Client: How does a nanobody grip a site where oily leucines and methionines lie beside acidic side chains? The target is a Caballeronia periplasmic sensor hybrid histidine kinase, possibly just one domain.

Target: MHDLHGVSVLLVEDESSIAMLMEDMLELLGCNVADCASTLEDACARAQSGSFDVAILDVNLGGHPVYPAAAILREREIPFVFSTGYGHGGVSNEYQGVTILAKPFAMVDLERAVISALASRR

Starting nanobody: QVQLVESGGRLVQTGGSLRLSCAASGDISSIFIMGWFRQAPGKEREFVAAITRSRGRTYYADSVAGRFTISRDNAKNTVALQMNSLKPEDTAIYYCAASNTTDFFENADYWGQGTQVTVSS

Computed backbone of the complex, before any changes:
Amino acid sequence: MHDLHGVSVLLVEDESSIAMLMEDMLELLGCNVADCASTLEDACARAQSGSFDVAILDVNLGGHPVYPAAAILREREIPFVFSTGYGHGGVSNEYQGVTILAKPFAMVDLERAVISALASRR
Amino acid sequence: QVQLVESGGRLVQTGGSLRLSCAASGDISSIFIMGWFRQAPGKEREFVAAITRSRGRTYYADSVAGRFTISRDNAKNTVALQMNSLKPEDTAIYYCAASNTTDFFENADYWGQGTQVTVSS
């Protein structure tokens, strides 16, 4: 619970209140939120050009699946976690093995998910 | 187990000011957001204001923005709500609330007993 100091995070979340809470959790864990995107277009742009260690991707961005951004991150070999609304539904089989954070979650759940994603790099 | 204790509720005149305080005790290390909700007679409980632990970010309901200020004293584990330019519609029981999950604005994890604020015309 101390391995995340200095870890740079891309946060993709379309609900501003949730994004703000997650940013606060990540800062308490020692992370730096490098960038935040709320639409699929912004998420793809940040995924393509941004500099960060890990991404947290809300699966559903206002009715649009996040998978185009996930595909970009995979090509760049940047680890990521999916976050989902209440329940685990709807993650593509193409991304089996990717850690899923089900909302609502505590800071310890977020920490475990980020550690797991970083450990699975390669 | 978190205990939240509010204080400061009383009768005030329209246009007056009042400061509420909430003290947190118990297993508070995991709390990352604290704030205030209120419930007027015959109405549902509604969000008023919140402040986060790490950055001290503040959130306000539209109905109180510019009139209320939430603040935090980390040394005493307390949160205060400064209420200015009070109106009769601010009359309610004010509840302190706190959470250790992302579920705060719809349903907080911990609640105080409430303190009555009454604004007379």

Consultant: It has to cover the oily surface without leaving buried charges unpartnered. All structures and binding effects here are predictions, and experiments might disagree. Numbering is sequential along each chain, not an antibody scheme. Edited residues are the binder's, and the partners they touch are the target's.

Client: Round one puts isoleucine in place of Phe32, lysine in place of Thr52 and methionine in place of Thr102. What happens?

Consultant: Phe32 touches target Leu21 and Met25, Thr52 hydrogen-bonds to Asp24, and Thr102 bonds to target Phe105's backbone. The modelled interface deteriorates. Met102 reaches more residues but loses those backbone bonds, a possible cause.

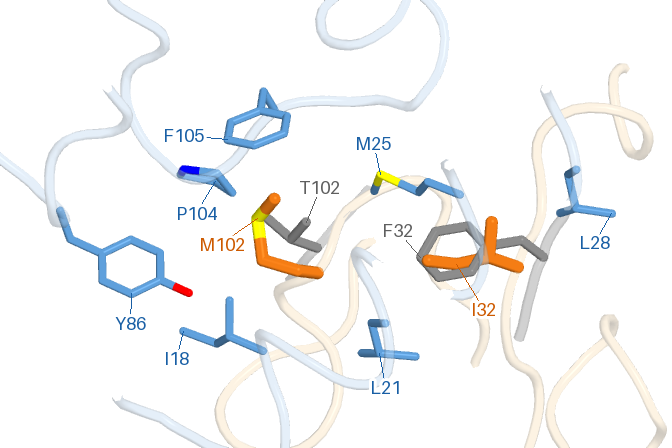
Methionine at 102 and isoleucine at 32 near target Leu21, Met25 and Phe105, with old side chains gray, new ones orange and target residues blue. The close-ups each come from a single predicted structure, whose polar contacts are dashed; the text follows the consensus of the predictions, so the two can differ.

Client: What about histidine in place of Thr101, aspartate in place of Thr102 and glutamine in place of Glu106?

Consultant: Both threonines touch target Phe105; Glu106 has no steady partner. The variant is far inferior by the score, with no reliable placement. Burying aspartate near target Met25 may be costly.

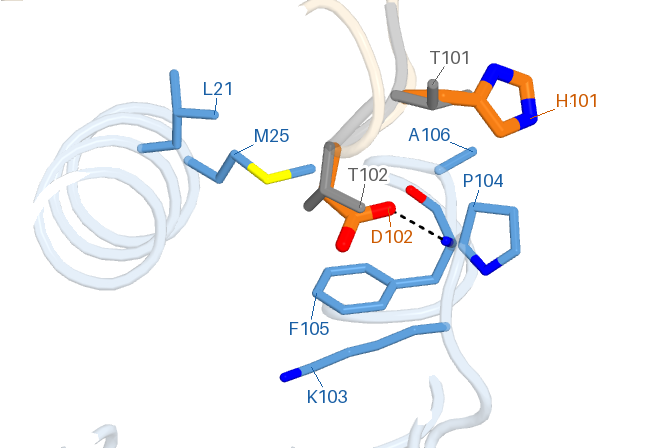
Aspartate at 102 and histidine at 101 near target Met25, Phe105 and Ala106.

Client: Lysine in place of Arg55, glycine in place of Thr101 and tyrosine in place of binder Phe105?

Consultant: Arg55 pairs with Glu23 and Glu27, Thr101 touches target Phe105 and Ala106, and binder Phe105 meets Ser17 and Leu21. Binding is far less likely, by the model. The pose is too uncertain to explain why.

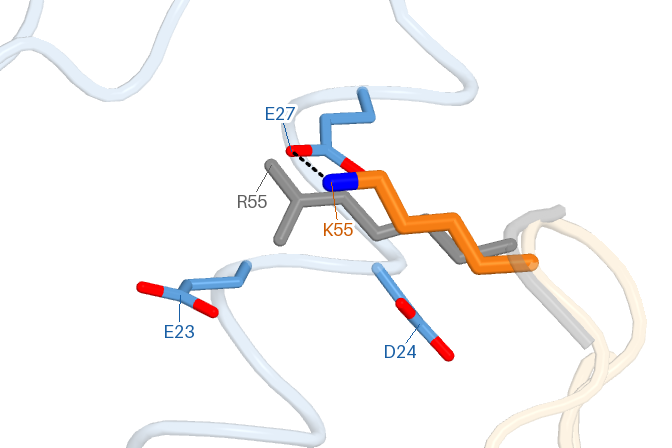
Lysine at 55 near target Glu23, Asp24 and Glu27.

Client: Serine in place of Tyr59 and asparagine in place of Thr102?

Consultant: Tyr59 rests on Met20, and Thr102 on Met25 and target Phe105. The modelled interaction gets weaker. Ser59 bonds to Ser17 and Asn102 keeps the backbone bonds but leaves Met25, suggesting poorer nonpolar coverage.

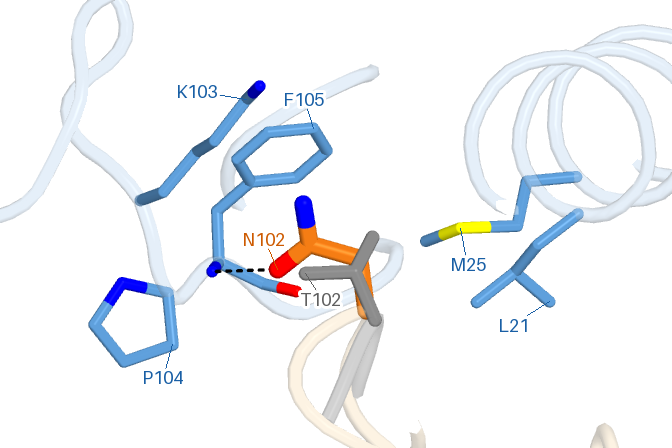
Asparagine at 102 near target Met25 and Phe105.

Client: Phenylalanine in place of Arg53 and isoleucine in place of Ser54?

Consultant: Arg53 grazes Asp24, while Ser54 bonds to it through the backbone and touches Leu28. This round is inferior by the score. The contacts are unchanged and offer no explanation.

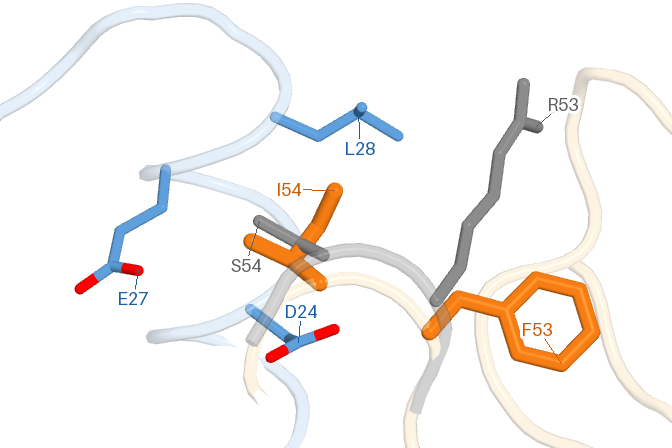
Isoleucine at 54 and phenylalanine at 53 near target Asp24 and Leu28.

Client: Isoleucine in place of Ser54 again, with glutamate in place of Thr102?

Consultant: Ser54 holds Asp24, and Thr102 lies against Met25 and target Phe105. The modelled interface deteriorates. The Asp24 bond and Met25 contact disappear, and glutamate probably suits that oily spot poorly.

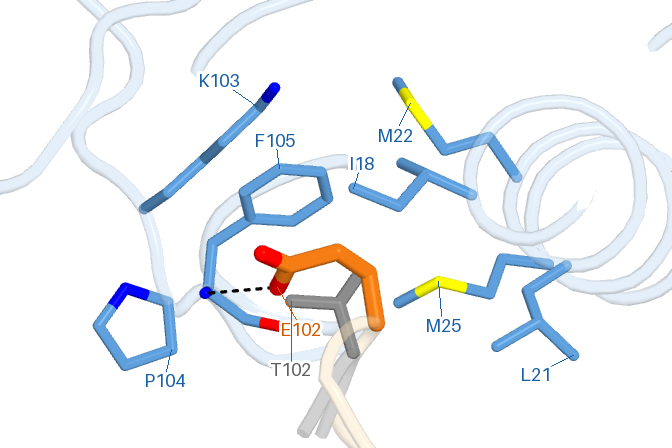
Glutamate at 102 near target Met25, Pro104 and Phe105.

Client: Isoleucine in place of Phe32 and tryptophan in place of binder Phe105?

Consultant: The first ring covers Leu21 and Met25, the second Ser17 and Leu21. The modelled interface improves, and this becomes the working design. Both replacements keep those partners, so better shape matching is plausible, though neither edit is isolated.

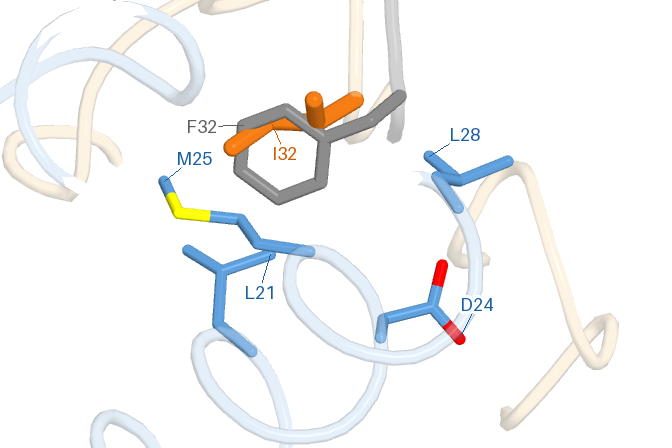
Isoleucine at 32 near target Leu21 and Met25.

Client: Lysine in place of Arg53 and tryptophan in place of Tyr59?

Consultant: Arg53 now touches Leu28, and Tyr59 touches Ser17 and Met20. The score is about level, so the working design stays. Trp59 adds a bond to Ser17 while Lys53 loses steady contact, perhaps an even trade.

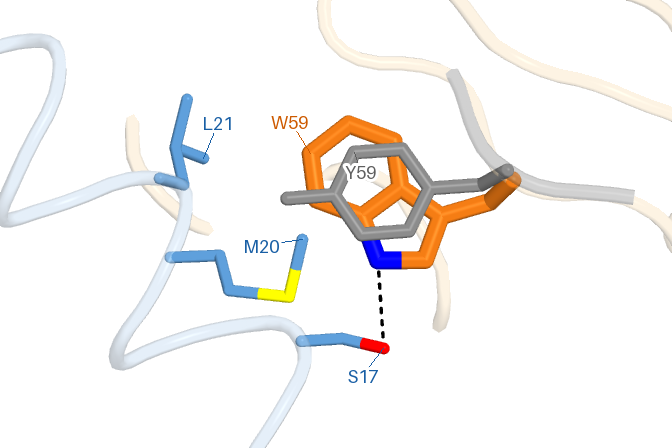
Tryptophan at 59 near target Ser17 and Met20.

Client: Arginine in place of Ile32 and valine in place of Thr52?

Consultant: Ile32 sits on Leu21 and Met25, and Thr52 bonds to Asp24. This variant is much less likely to bind, by the model, and has no dependable pose. Adding charge to oily surface and removing Asp24's hydroxyl partner could both hurt.

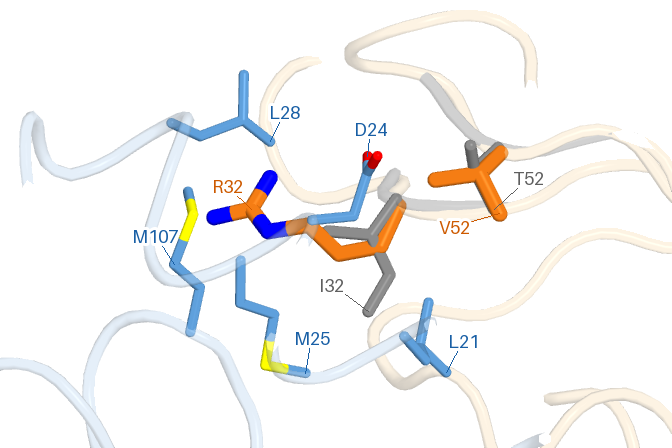
Arginine at 32 and valine at 52, laid onto the earlier pose, near target Leu21, Asp24 and Met25.

Client: Arginine in place of Tyr59 and alanine in place of Asp103?

Consultant: Tyr59 meets Ser17 and Met20; Asp103 meets Pro104. The result is superior by the score, and both edits carry forward. Arg59 bonds to Ser16, Ala103 keeps Pro104, and binder Arg57 gains salt bridges to Asp24 and Glu27. Shedding a charge beside proline may also help.

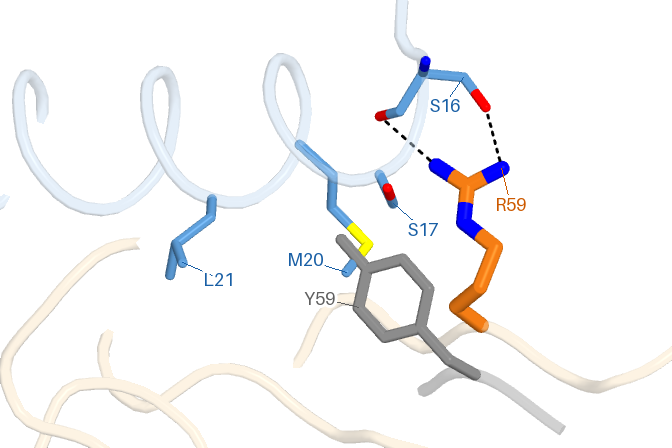
Arginine at 59 near target Ser16, Ser17 and Met20.

Client: Valine in place of Arg57 and tryptophan in place of Thr102?

Consultant: Arg57 pairs with Glu23, Asp24 and Glu27, and Thr102 bonds to target Phe105. The modelled interaction gets much weaker, leaving the placement uncertain. Lost charge pairing and excess bulk are both plausible causes.

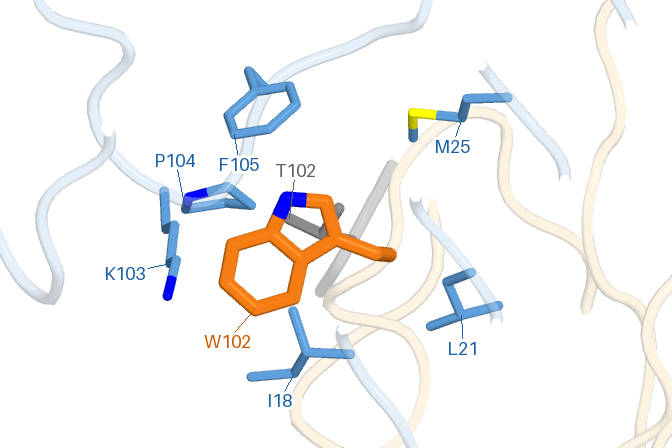
Tryptophan at 102 near target Leu21, Met25 and Phe105.

Client: Lysine in place of both Ser54 and Trp105?

Consultant: Ser54 touches Asp24 and Leu28; Trp105 covers Ser17, Ile18 and Met20. The modelled interface deteriorates. Lys54 adds contact with Glu27, but Lys105 only brushes Ser17, probably leaving oily surface exposed.

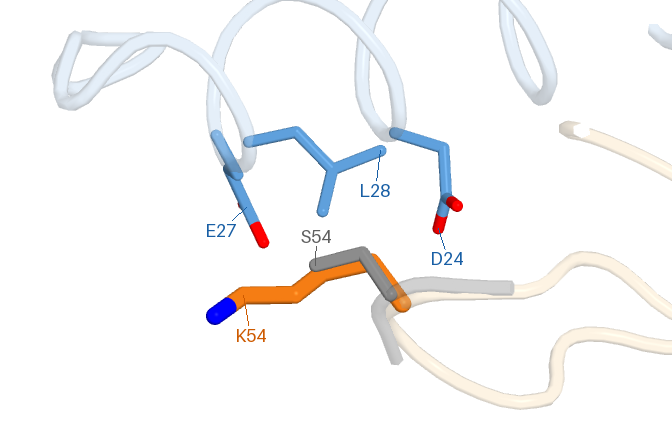
Lysine at 54 near target Asp24, Glu27 and Leu28.

Client: Leucine in place of Ile32, tyrosine in place of Arg59 and isoleucine in place of Thr102?

Consultant: Ile32 touches Leu21 and Met25, Arg59 bonds to Ser16, and Thr102 to target Phe105. This round is far inferior by the score. Ile102 spreads onto Leu21 and Met25, but Leu32 loses Leu21 and Tyr59 lacks the Ser16 bonds, which may outweigh that.

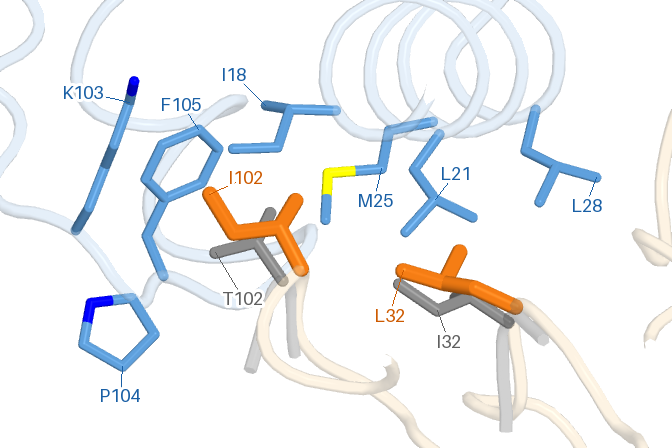
Isoleucine at 102 and leucine at 32 near target Leu21, Met25 and Phe105.

Client: Leucine in place of Arg55, aspartate in place of Arg59 and isoleucine in place of Thr102?

Consultant: Arg55 pairs with Glu27, Arg59 bonds to Ser16, and Thr102 to target Phe105. The modelled interaction gets stronger, and all three enter the working design. Leu55 lies against Asp24 and Glu27, and Asp59 bonds to Ser17. Ile102 reaches Ile18, Leu21 and Met25 while keeping the backbone-to-backbone bond. Broader packing seems to outweigh the lost salt bridges.

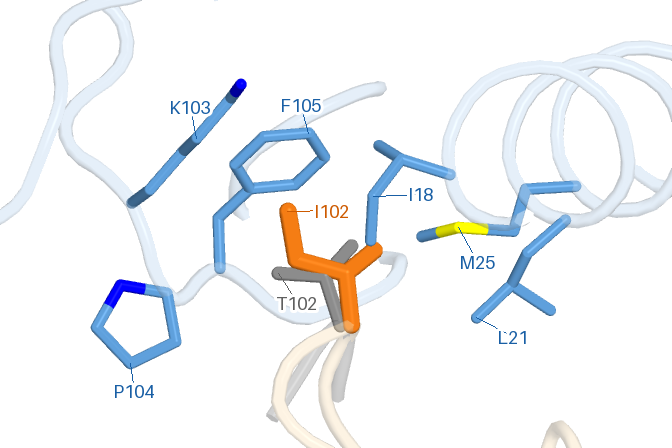
Isoleucine at 102 near target Ile18, Leu21, Met25 and Phe105.

Client: Threonine in place of Asp59 and tyrosine in place of Ile102?

Consultant: Asp59 bonds to Ser17, and Ile102 spans the target's helix and loop. The modelled interface deteriorates sharply. Thr59 drops that bond, and Tyr102 loses Met25 and the backbone pairing, perhaps because its ring is too large.

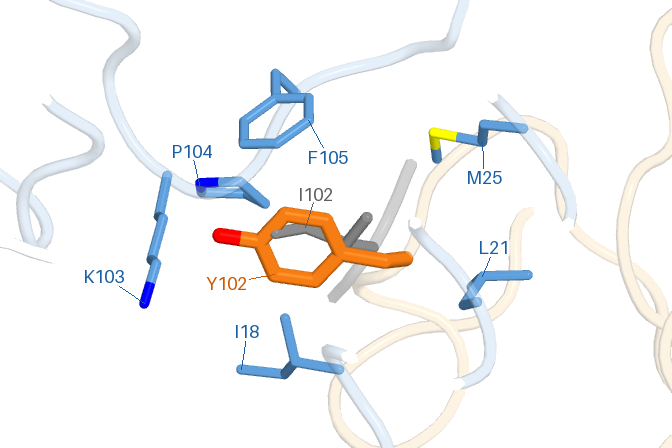
Tyrosine at 102 near target Ile18, Met25 and Phe105.

Client: Valine in place of Ile32, asparagine in place of Ser54 and methionine in place of Trp105?

Consultant: Ile32 now also reaches Met107, Ser54 touches Leu28, and Trp105 covers Ser17, Ile18, Met20 and Leu21. By the model, binding becomes far less likely. Asn54 keeps serine's contacts, but Val32 misses Met107 and Met105 merely skims Ser17, suggesting too little bulk.

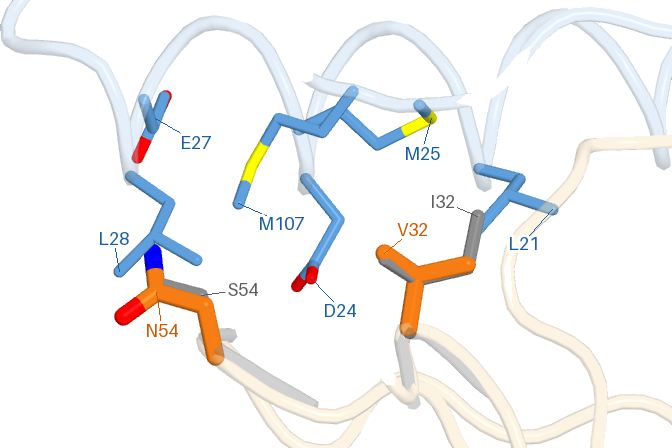
Valine at 32 and asparagine at 54 near target Met25, Leu28 and Met107.

Client: Arginine in place of Leu55 and phenylalanine in place of Trp105?

Consultant: Leu55 touches Asp24 and Glu27, and Trp105 stretches from Ser17 to Leu21. The modelled interaction gets much weaker. Salt bridges to Glu27 return, but the smaller ring retains only Ser17, a loss they apparently cannot repay.

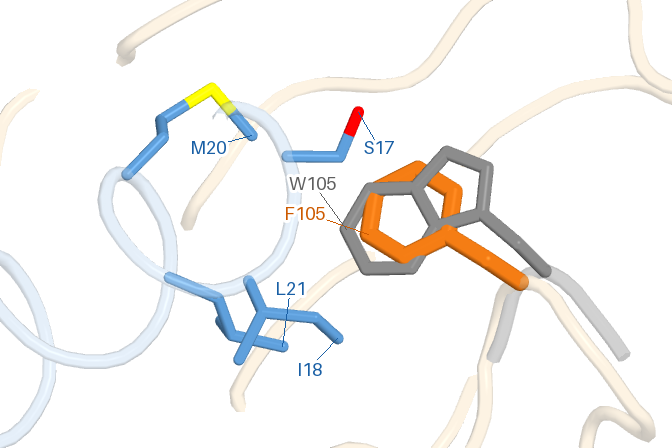
Phenylalanine at binder 105 near target Ser17, Ile18, Met20 and Leu21.

Client: Leucine in place of Ile32 and phenylalanine in place of Trp105?

Consultant: Both existing residues touch Leu21 and its oily neighbours. The variant is far inferior by the score. Leu32 keeps Met25 and Met107, and the phenylalanine only Ser17. Neither covers Leu21, which probably contributes.

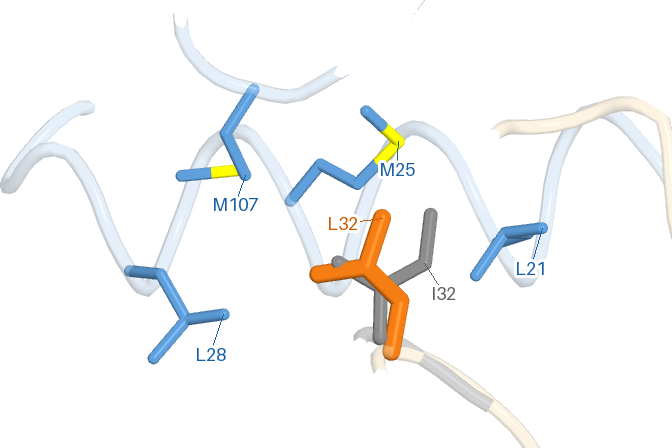
Leucine at 32 near target Leu21, Met25 and Met107.

Client: Which design is best overall?

Consultant: The working design carrying Ile32, Leu55, Asp59, Ile102, Ala103 and Trp105. It is far superior to the start by the score, with a confidently predicted interface.

Final nanobody: QVQLVESGGRLVQTGGSLRLSCAASGDISSIIIMGWFRQAPGKEREFVAAITRSLGRTDYADSVAGRFTISRDNAKNTVALQMNSLKPEDTAIYYCAASNTIAFWENADYWGQGTQVTVSS

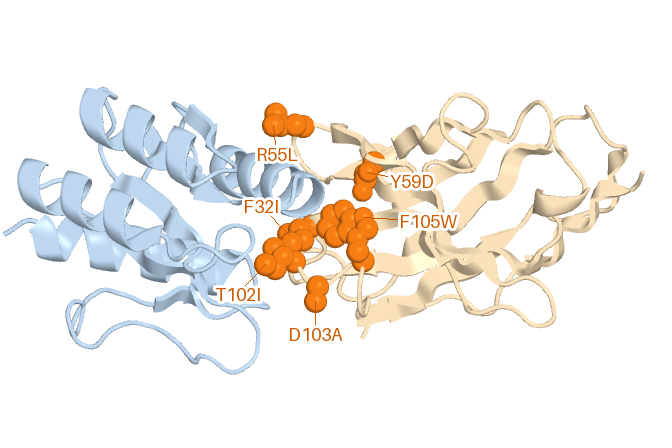
The final complex, with the target pale blue, the binder pale orange and side chains changed from the start as orange spheres.

Client: What does this target want from a binder?

Consultant: The predictions favor closely fitted nonpolar cover around target Ile18, Met20, Leu21 and Met25. On the binder, that means isoleucine at 32, a broad tryptophan at 105, and isoleucine at 102, which packs while preserving the backbone bond to target Phe105. At the polar rim they favor keeping binder Thr52 and the nearby backbone bonded to Asp24, and binder Arg57 paired with Glu23. Binder position 59 accepts either charge when bonded to a target serine, and leucine at 55 and alanine at 103 appear sufficient.

They disfavor designs with acids or large rings at binder 102, arginine or leucine at 32, or smaller replacements for Trp105, and extra salt bridges do not appear to make up for lost packing. Because the edits always come in groups, each single-position preference remains an inference.